The target was a lipocalin-like domain-containing protein from Acidihalobacter.

Target sequence: MRAWYRGFGLLGLLGALLLGGCAAHNPLLGQWTFERYSGGGDLGSVLGGLAAPFSKGTTVEFTSSTMIVSQGDQKSRIAVDHYDIKGNRVTVWLKSTPSVIRAETYVVSDDGQSISHELAGSGMNEVFTRKPGA

Starting nanobody, numbered sequentially rather than by an antibody scheme: QVQLQESGGGLVQAGGSLRLSCAASGSTFGIIAMGWYRQAPGKEREFVAAITRVGKTIYADSVKGRFTISRDNAKNTVYLQMNSLKPEDTAVYYCAVFSVEFRPRFYWGQGTQVTVSS

Computed backbone of the complex, before any changes:
């Protein structure tokens, strides 16, 4: 029983990757360091000030298959189901659990050196800058 | 992670009052602010009022002097006292919680309808 599942699934995945060798450019890929909060008016200024000490030093890395969030000694790895790329707007679809997929949308700056992510429905944004040498 | 339970909405005549409540449960350790947004039909969601963990309050200009936000820290519950209600206050009111436990994020309630008739 165990051998049949392992052999079958692995071969199929390798075949699909080879056939899909033409990948769209994804400007979100790489490593990013938290810079600041922006937006949200008076509330955003207050909350940004309160949250900034907890967000300082946070990095986010996007690979083809994983989002990695690091803060201090802690890392969290979240599987990426796929990316939806529309110019400088990139939506990452994350597997929160085996059965739950959620989306985060990032706007990449024209020079590719910053990204912003609106905290859902709030008008506040997390702003990150690209980590050098990444 | 954080679950929100709202109550207190309803129908009221202009000049009347309502009190909204929202209780947070689950992973509440990282909550640094609680508050309310509202959304009228065909409009974007807008900020109403918030209160920080240490009691600092923030109000939208449109509700200053009429609405009062308060918090019971022991119960992780926020209250919105809405006085001198106007028809333009008609909206779905959403409880919102801002948490920094691992990654900063907002949590949203299901919303409660407030209808102010003239």
């Amino acid at each position: 029983m165990r051998a049949w599942y392992r052999g079958f699934g692995l071969l199929g995945l390798l075949g699909a990757l080879l056939l899909g060798g033409c990948a769209a450019h994804n400007p979100l890929l790489g490593q990013w360091t938290f810079e600041r909060y922006s937006g949200g008016g008076d509330l955003g200024s207050v909350l940004g000030g309160l949250a900034a000490p907890f967000s300082k030093g946070t990095t986010v890395e996007f690979t083809s298959s994983t989002m990695i969030v690091s803060q201090g000694d802690q890392k969290s790895r979240i599987a990426v189901d796929h990316y939806d790329i529309k110019g400088n707007r990139v939506t990452v679809w994350l597997k929160s659990t085996p059965s739950v997929i959620r989306a985060e949308t990032y706007v990449v700056s024209d020079d590719g050196q910053s990204i912003s992510h609106e905290l859902a429905g709030s008008g506040m944004n997390e702003v990150f800058t690209r980590k050098p040498g990444a | 992670q954080v679950q929100l339970q709202e109550s207190g909405g309803g129908l009221v005549q202009a000049g009347g009052s309502l009190r909204l409540s929202c209780a947070a449960s689950g992973s509440t350790f990282g909550i640094i602010a609680m508050g309310w947004y509202r959304q009228a039909p065909g409009k974007e969601r807008e900020f109403v009022a918030a209160i920080t963990r240490v009691g600092k309050t923030i109000y939208a200009d449109s509700v200053k002097g009429r609405f009062t936000i308060s918090r019971d820290n022991a119960k992780n519950t926020v209250y919105l006292q809405m006085n001198s209600l106007k028809p333009e206050d008609t909206a779905v009111y959403y409880c919102a919680v801002f948490s920094v436990e691992f990654r900063p994020r907002f949590y949203w309630g299901q919303g409660t309808q407030v209808t102010v008739s003239s």

All structures and outcomes here were computed predictions, and none was measured in an assay.

Should I58M be adopted, the prediction ran, the target would be held far more weakly. In the starting design, I58 of the binder's CDR2 rested against L43 and V46, on a helical stretch of the target. Methionine is also hydrophobic, but longer and more flexible. The mutant could not be placed reliably on the target, so no contacts explained the loss. The starting design remained the running best.

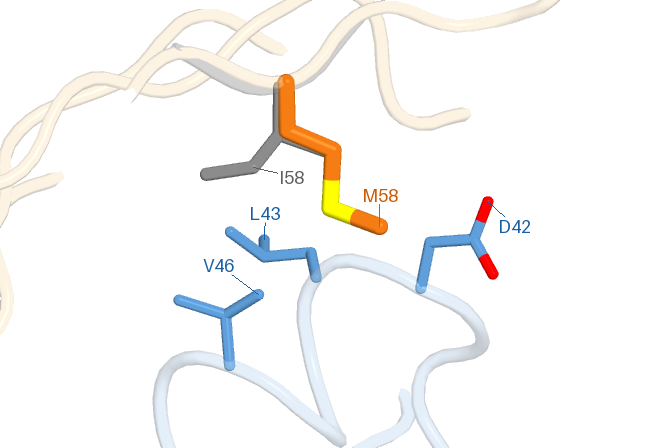
I58M overlaid on the earlier pose near target D42, L43 and V46, with the old side chain gray, the new one orange and target residues blue. Here and below, any dashes link polar atoms that lie close in one sampled model; some don't hold up in repeat predictions, and the text doesn't count them.

With I32D and V100D installed, the nanobody was predicted to be a far inferior binder. I32 in CDR1 had touched target L50 and A51, and V100 in CDR3 had touched target A51 and F54. No dependable binding arrangement emerged, and the pair was dropped. Burying carboxylates against this nonpolar patch was probably costly, though neither substitution could be blamed alone.

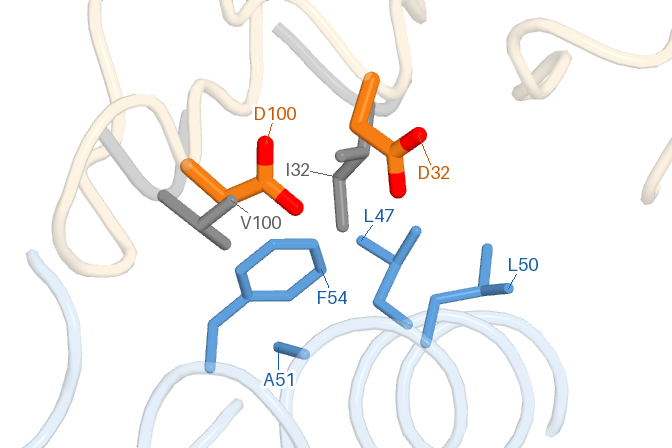
I32D and V100D overlaid on the earlier pose, with target L47, L50, A51 and F54.

The short version for F98I with F106W: likely much worse binding. Both CDR3 phenylalanines had lain against target L47, L119 and M124, with F98 also reaching A51 and F106 reaching S122. The mutant's position on the target was uncertain, and it was discarded. Both replacements were hydrophobic, which suggested that shape mattered at one or both sites as well as greasiness.

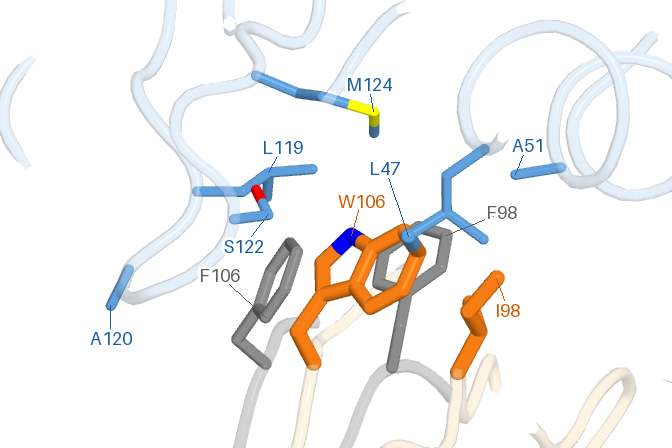
F98I and F106W among target L47, A51, L119, A120, S122 and M124.

Following I32E and F98L, predicted affinity fell below that of the running best. Binder E32 only grazed target L50 and F54, while L98 kept target L47 but lacked the phenylalanine's reach to A51, L119 and M124. Elsewhere, binder P104 gained target A51, but binder Y37 and I58 lost target L43, and binder K56 lost target V46. Thinner hydrophobic packing plausibly explained the decline, and neither substitution was kept.

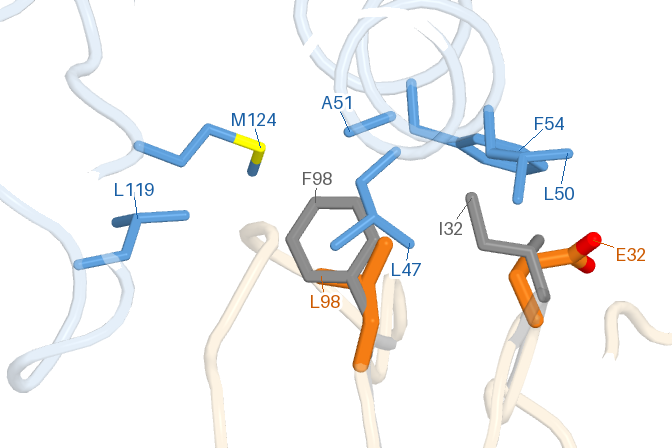
I32E and F98L beside target L47, L50, A51, F54, L119 and M124.

In the F98R mutant, interaction with the target was predicted to be strongly disfavoured. The binder's ring had occupied a nonpolar site formed by target L47, A51, L119 and M124. No trustworthy complex was obtained with arginine, probably because that site offered nothing to compensate a buried positive charge. F98 stayed.

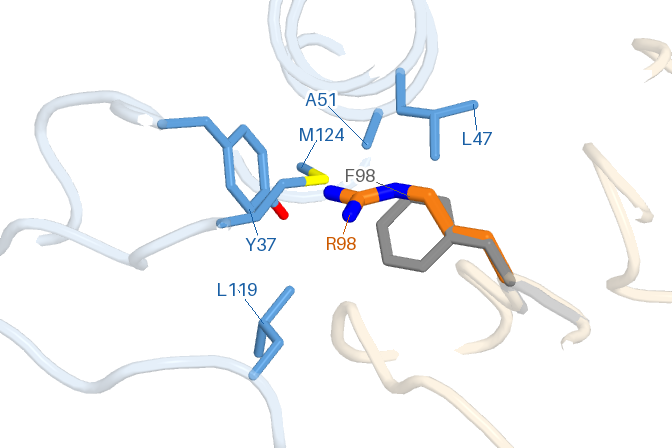
F98R overlaid on the earlier pose, with target Y37, L47, A51, L119 and M124.

Were R103N and F106L adopted, the target was expected to be held much more weakly. R103 in CDR3 had formed salt bridges with target E104 and E126 and hydrogen bonds to target Y106 and H117. Asparagine lacks arginine's charge and reach, while leucine would offer less surface than F106 to the target patch around L47 and L119. Either could have hurt, but the mutant had no reliable pose to inspect and was set aside.

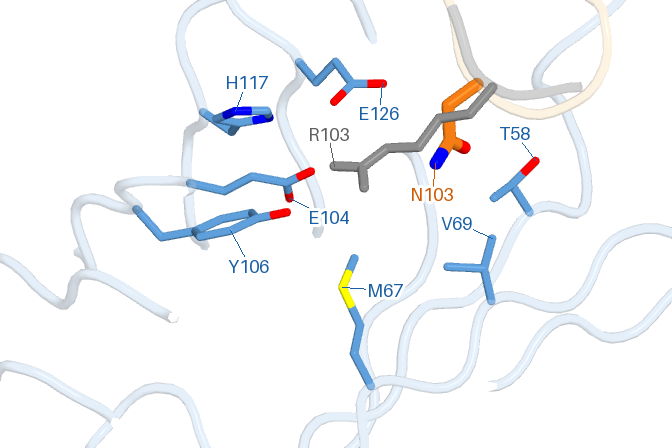
R103N with target residues including E104, Y106, H117 and E126.

With F98N and F106L in place, the nanobody was modelled as a much poorer binder. The pair removed both aromatic rings from the surface around target L47, L119 and M124, and put a polar amide in place of one. Weaker hydrophobic packing was a reasonable inference, although the new contacts could not be established. Both phenylalanines were retained.

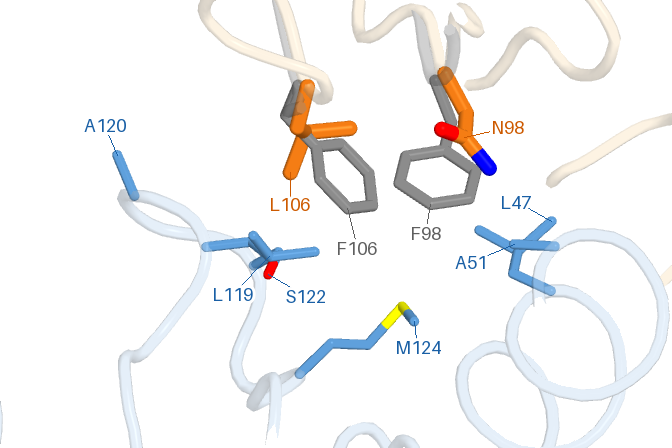
F98N and F106L overlaid on the earlier pose, with target L47, A51, L119, A120, S122 and M124.

For R103D, the verdict was likely worse binding. The binder's aspartate found a salt bridge with target R102, but gave up the arginine's links to target E104, E126, Y106 and H117. As a lone substitution, it pointed directly to the value of position 103: a long, positive side chain apparently suited this acidic site better than a short, negative one. The starting design was still the running best.

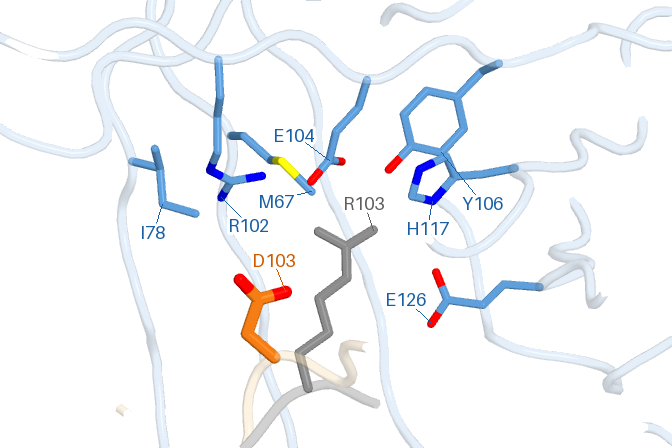
R103D with target residues including R102, E104, Y106, H117 and E126.

After I58M and P104A together, computed affinity rose above that of the running best. Binder M58 kept target L43 and V46 and extended to D42, while A104 in CDR3 lay against target Y37, as the proline had. In the binder's framework, Y37 lost target L43 and W108 lost target S122. Since I58M alone had fared very badly, P104A made the difference in that background, perhaps by freeing the loop from proline's backbone constraint. Whether methionine added anything was unresolved, because P104A was not tested alone. Both were carried forward.

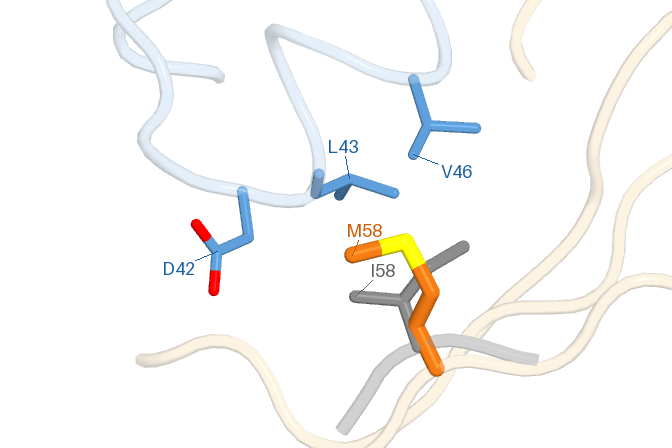
I58M beside target D42, L43 and V46.

Under I32V, the modelled interaction was essentially unaffected. Valine, a carbon smaller than isoleucine, still met target L50 but no longer reached A51. A small trim that kept this binder position hydrophobic seemed tolerable, but it brought no advantage, and the running best kept I32.

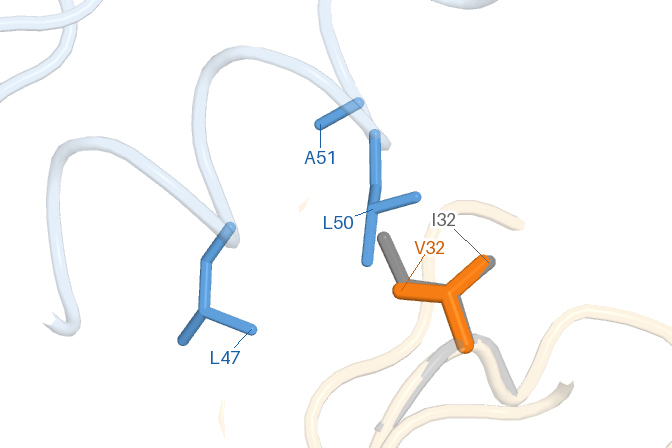
I32V beside target L47, L50 and A51.

Should I32H and F98W be taken up, the predicted hold on the target would weaken. Binder H32 touched target F54 instead of L50 and A51. W98 kept target L47, A51 and L119 and added M124, which F98 no longer touched in the running best. Binder F102 gained target Q71 and a backbone hydrogen bond to T58, while binder F106 lost target L119. The more polar histidine or crowding by tryptophan might have outweighed the gains, but the two could not be separated. Neither was kept.

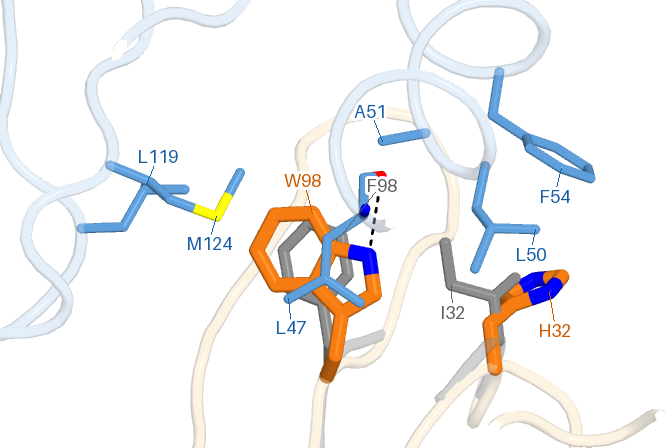
I32H and F98W among target L47, L50, A51, F54, L119 and M124.

With R103K installed, the nanobody was predicted to be a roughly equivalent binder. Lysine preserved the salt bridges to target E104 and E126 and the hydrogen bonds to Y106 and H117, and it lay against target V60, V69, Y106, E126 and F128. Binder I32, F102 and A104 also gained target F54, Q71 and L119, respectively. The extra packing brought no clear benefit, suggesting that charge and reach were what counted here. R103 remained.

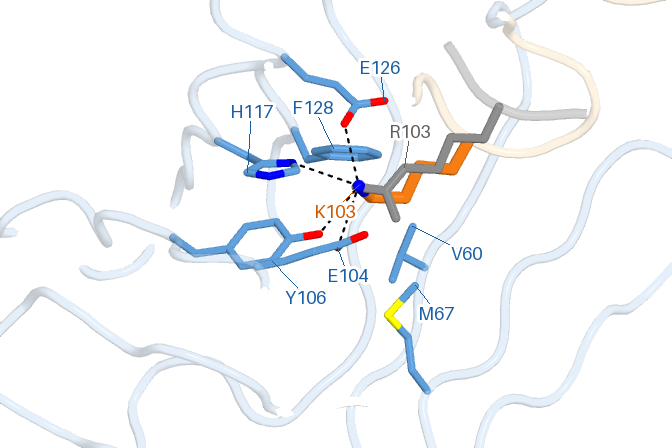
R103K among target V60, M67, E104, Y106, H117, E126 and F128.

The short version for V100I: likely no change in binding. The binder's valine had touched target A51 and F54, whereas isoleucine, despite being larger, touched only F54. Both are branched and nonpolar, and apparently either could serve beside that ring. The running best kept V100.

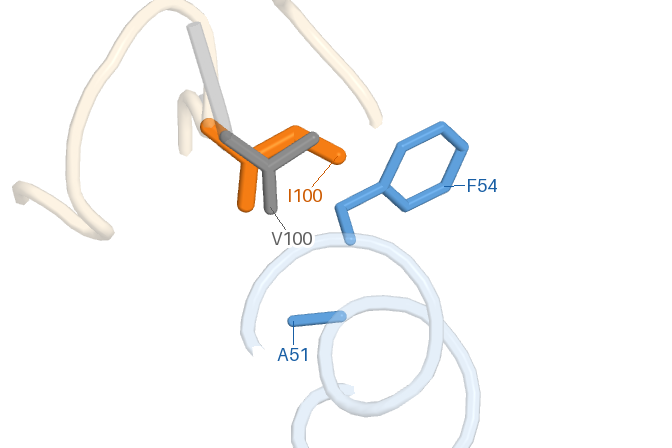
V100I beside target A51 and F54.

Following F102M, predicted affinity increased relative to the running best. This CDR3 phenylalanine had leaned on the target's strand residues V69 and S76. Methionine kept V69, exchanged S76 for Q71, and made backbone hydrogen bonds to target S55 and T58. Nearby, binder R103 gained target V69 and binder A104 gained a backbone hydrogen bond to target Y37, although binder F98 lost target L119. A slimmer, more flexible side chain may have let the loop settle where its backbone could bond. This mutant became the running best.

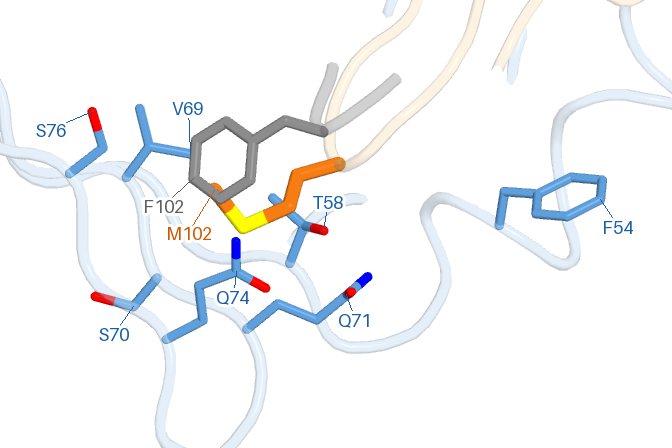
F102M with target F54, T58, V69, S70, Q71, Q74 and S76.

In the I32L mutant, interaction with the target was computed to be favoured. By this stage binder I32 touched target L50, A51 and F54, and leucine touched the same residues, so the contacts did not explain the gain. Leucine branches one carbon farther from the backbone, which may have fitted the helical surface more comfortably. L32 was carried into the new running best.

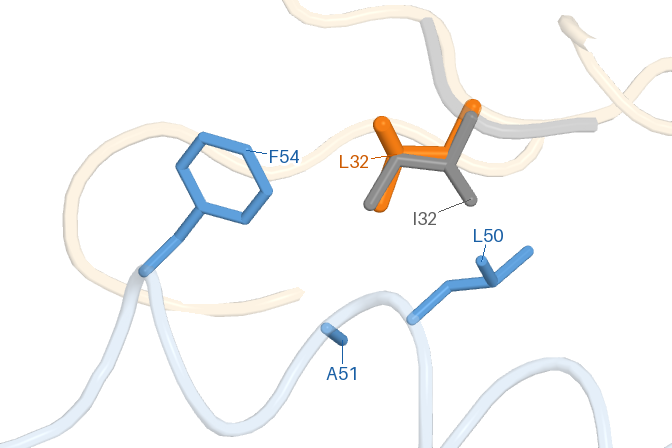
I32L beside target L50, A51 and F54.

Were F106K adopted, the target was predicted to be held far more loosely. Binder F106 had nestled against target L47, L119, S122 and M124, and the lysine mutant yielded no credible docked structure. Exchanging a broad ring for a charged chain probably suited this largely nonpolar site poorly, so F106 stayed.

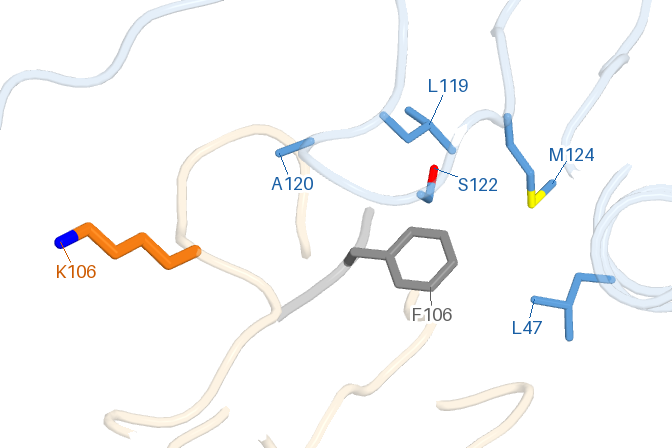
F106K overlaid on the earlier pose, with target L47, L119, A120, S122 and M124.

With T57L in place, the nanobody was expected to bind about as well as the running best. Neither threonine nor leucine at this CDR2 position made a lasting contact with the target, which probably explained the indifference. Neighbouring binder K56 picked up target V46 without evident benefit, and the substitution was not kept.

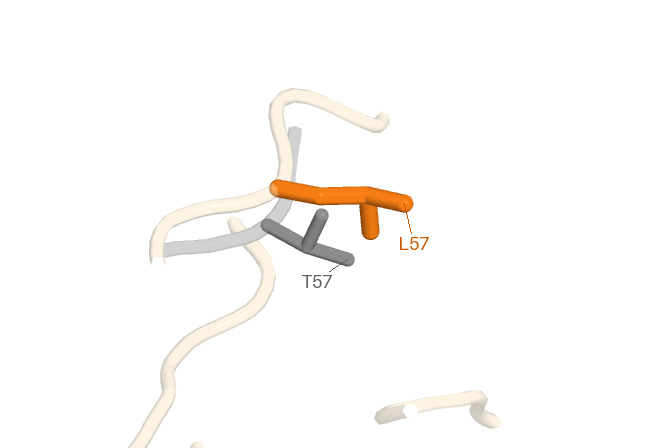
T57L, with no target residue near enough to be drawn.

For L32F, the verdict was likely worse binding. Phenylalanine met target L50, A51 and F54, just as leucine had, but CDR3's contacts shifted. Binder V100 lost target F54, and binder M102 lost its backbone hydrogen bond to target S55. Binder A104 traded its backbone hydrogen bond with target Y37 for one with E126, against which it also packed. The bulkier ring may have nudged the loop out of a better arrangement. L32 was retained.

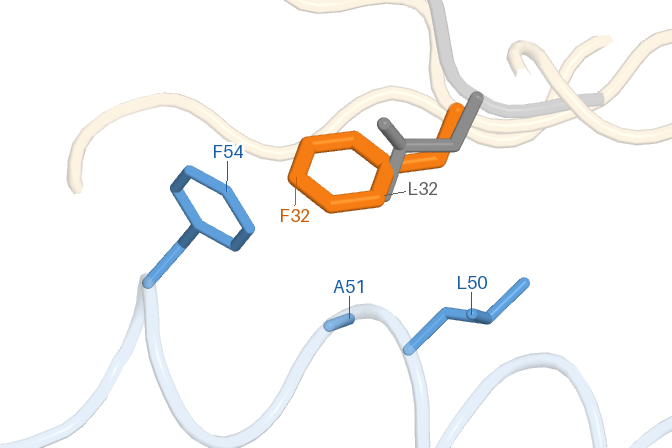
L32F beside target L50, A51 and F54.

The best design overall carried I32L, I58M, F102M and P104A. It was predicted to bind far better than the starting nanobody, with a confidently modelled interface.

Final sequence: QVQLQESGGGLVQAGGSLRLSCAASGSTFGILAMGWYRQAPGKEREFVAAITRVGKTMYADSVKGRFTISRDNAKNTVYLQMNSLKPEDTAVYYCAVFSVEMRARFYWGQGTQVTVSS

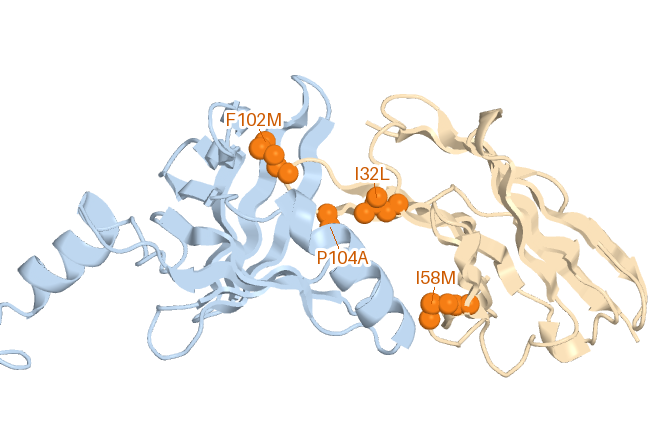
The whole final complex, with the target pale blue, the binder pale orange and the side chains that differ from the start as orange spheres.

The predictions favoured a binder that covered the target's nonpolar surface with well-fitting hydrophobic side chains. Phenylalanines at binder positions 98 and 106 served the patch around target L47, L119 and M124, and every mutant that replaced either fared worse, though most carried a second substitution. Against target L50, A51 and F54, position 32 did best with leucine, ahead of isoleucine or phenylalanine, while valine matched isoleucine both there and at 100. Binder F47, T52 and M58 covered more of the helical region, and W108 held the target loop at A120 and G121.

At binder position 103, the predictions favoured a long cation, arginine or lysine, reaching target E104 and E126. On either side they preferred methionine at 102 and alanine at 104, where the final loop made backbone hydrogen bonds to the target; M58 was tolerated only alongside A104. They argued against a positive charge at 98 or 106, an acid at 103 and an aromatic ring at 32, and, on the weaker evidence of paired substitutions, against acids at 32 and 100.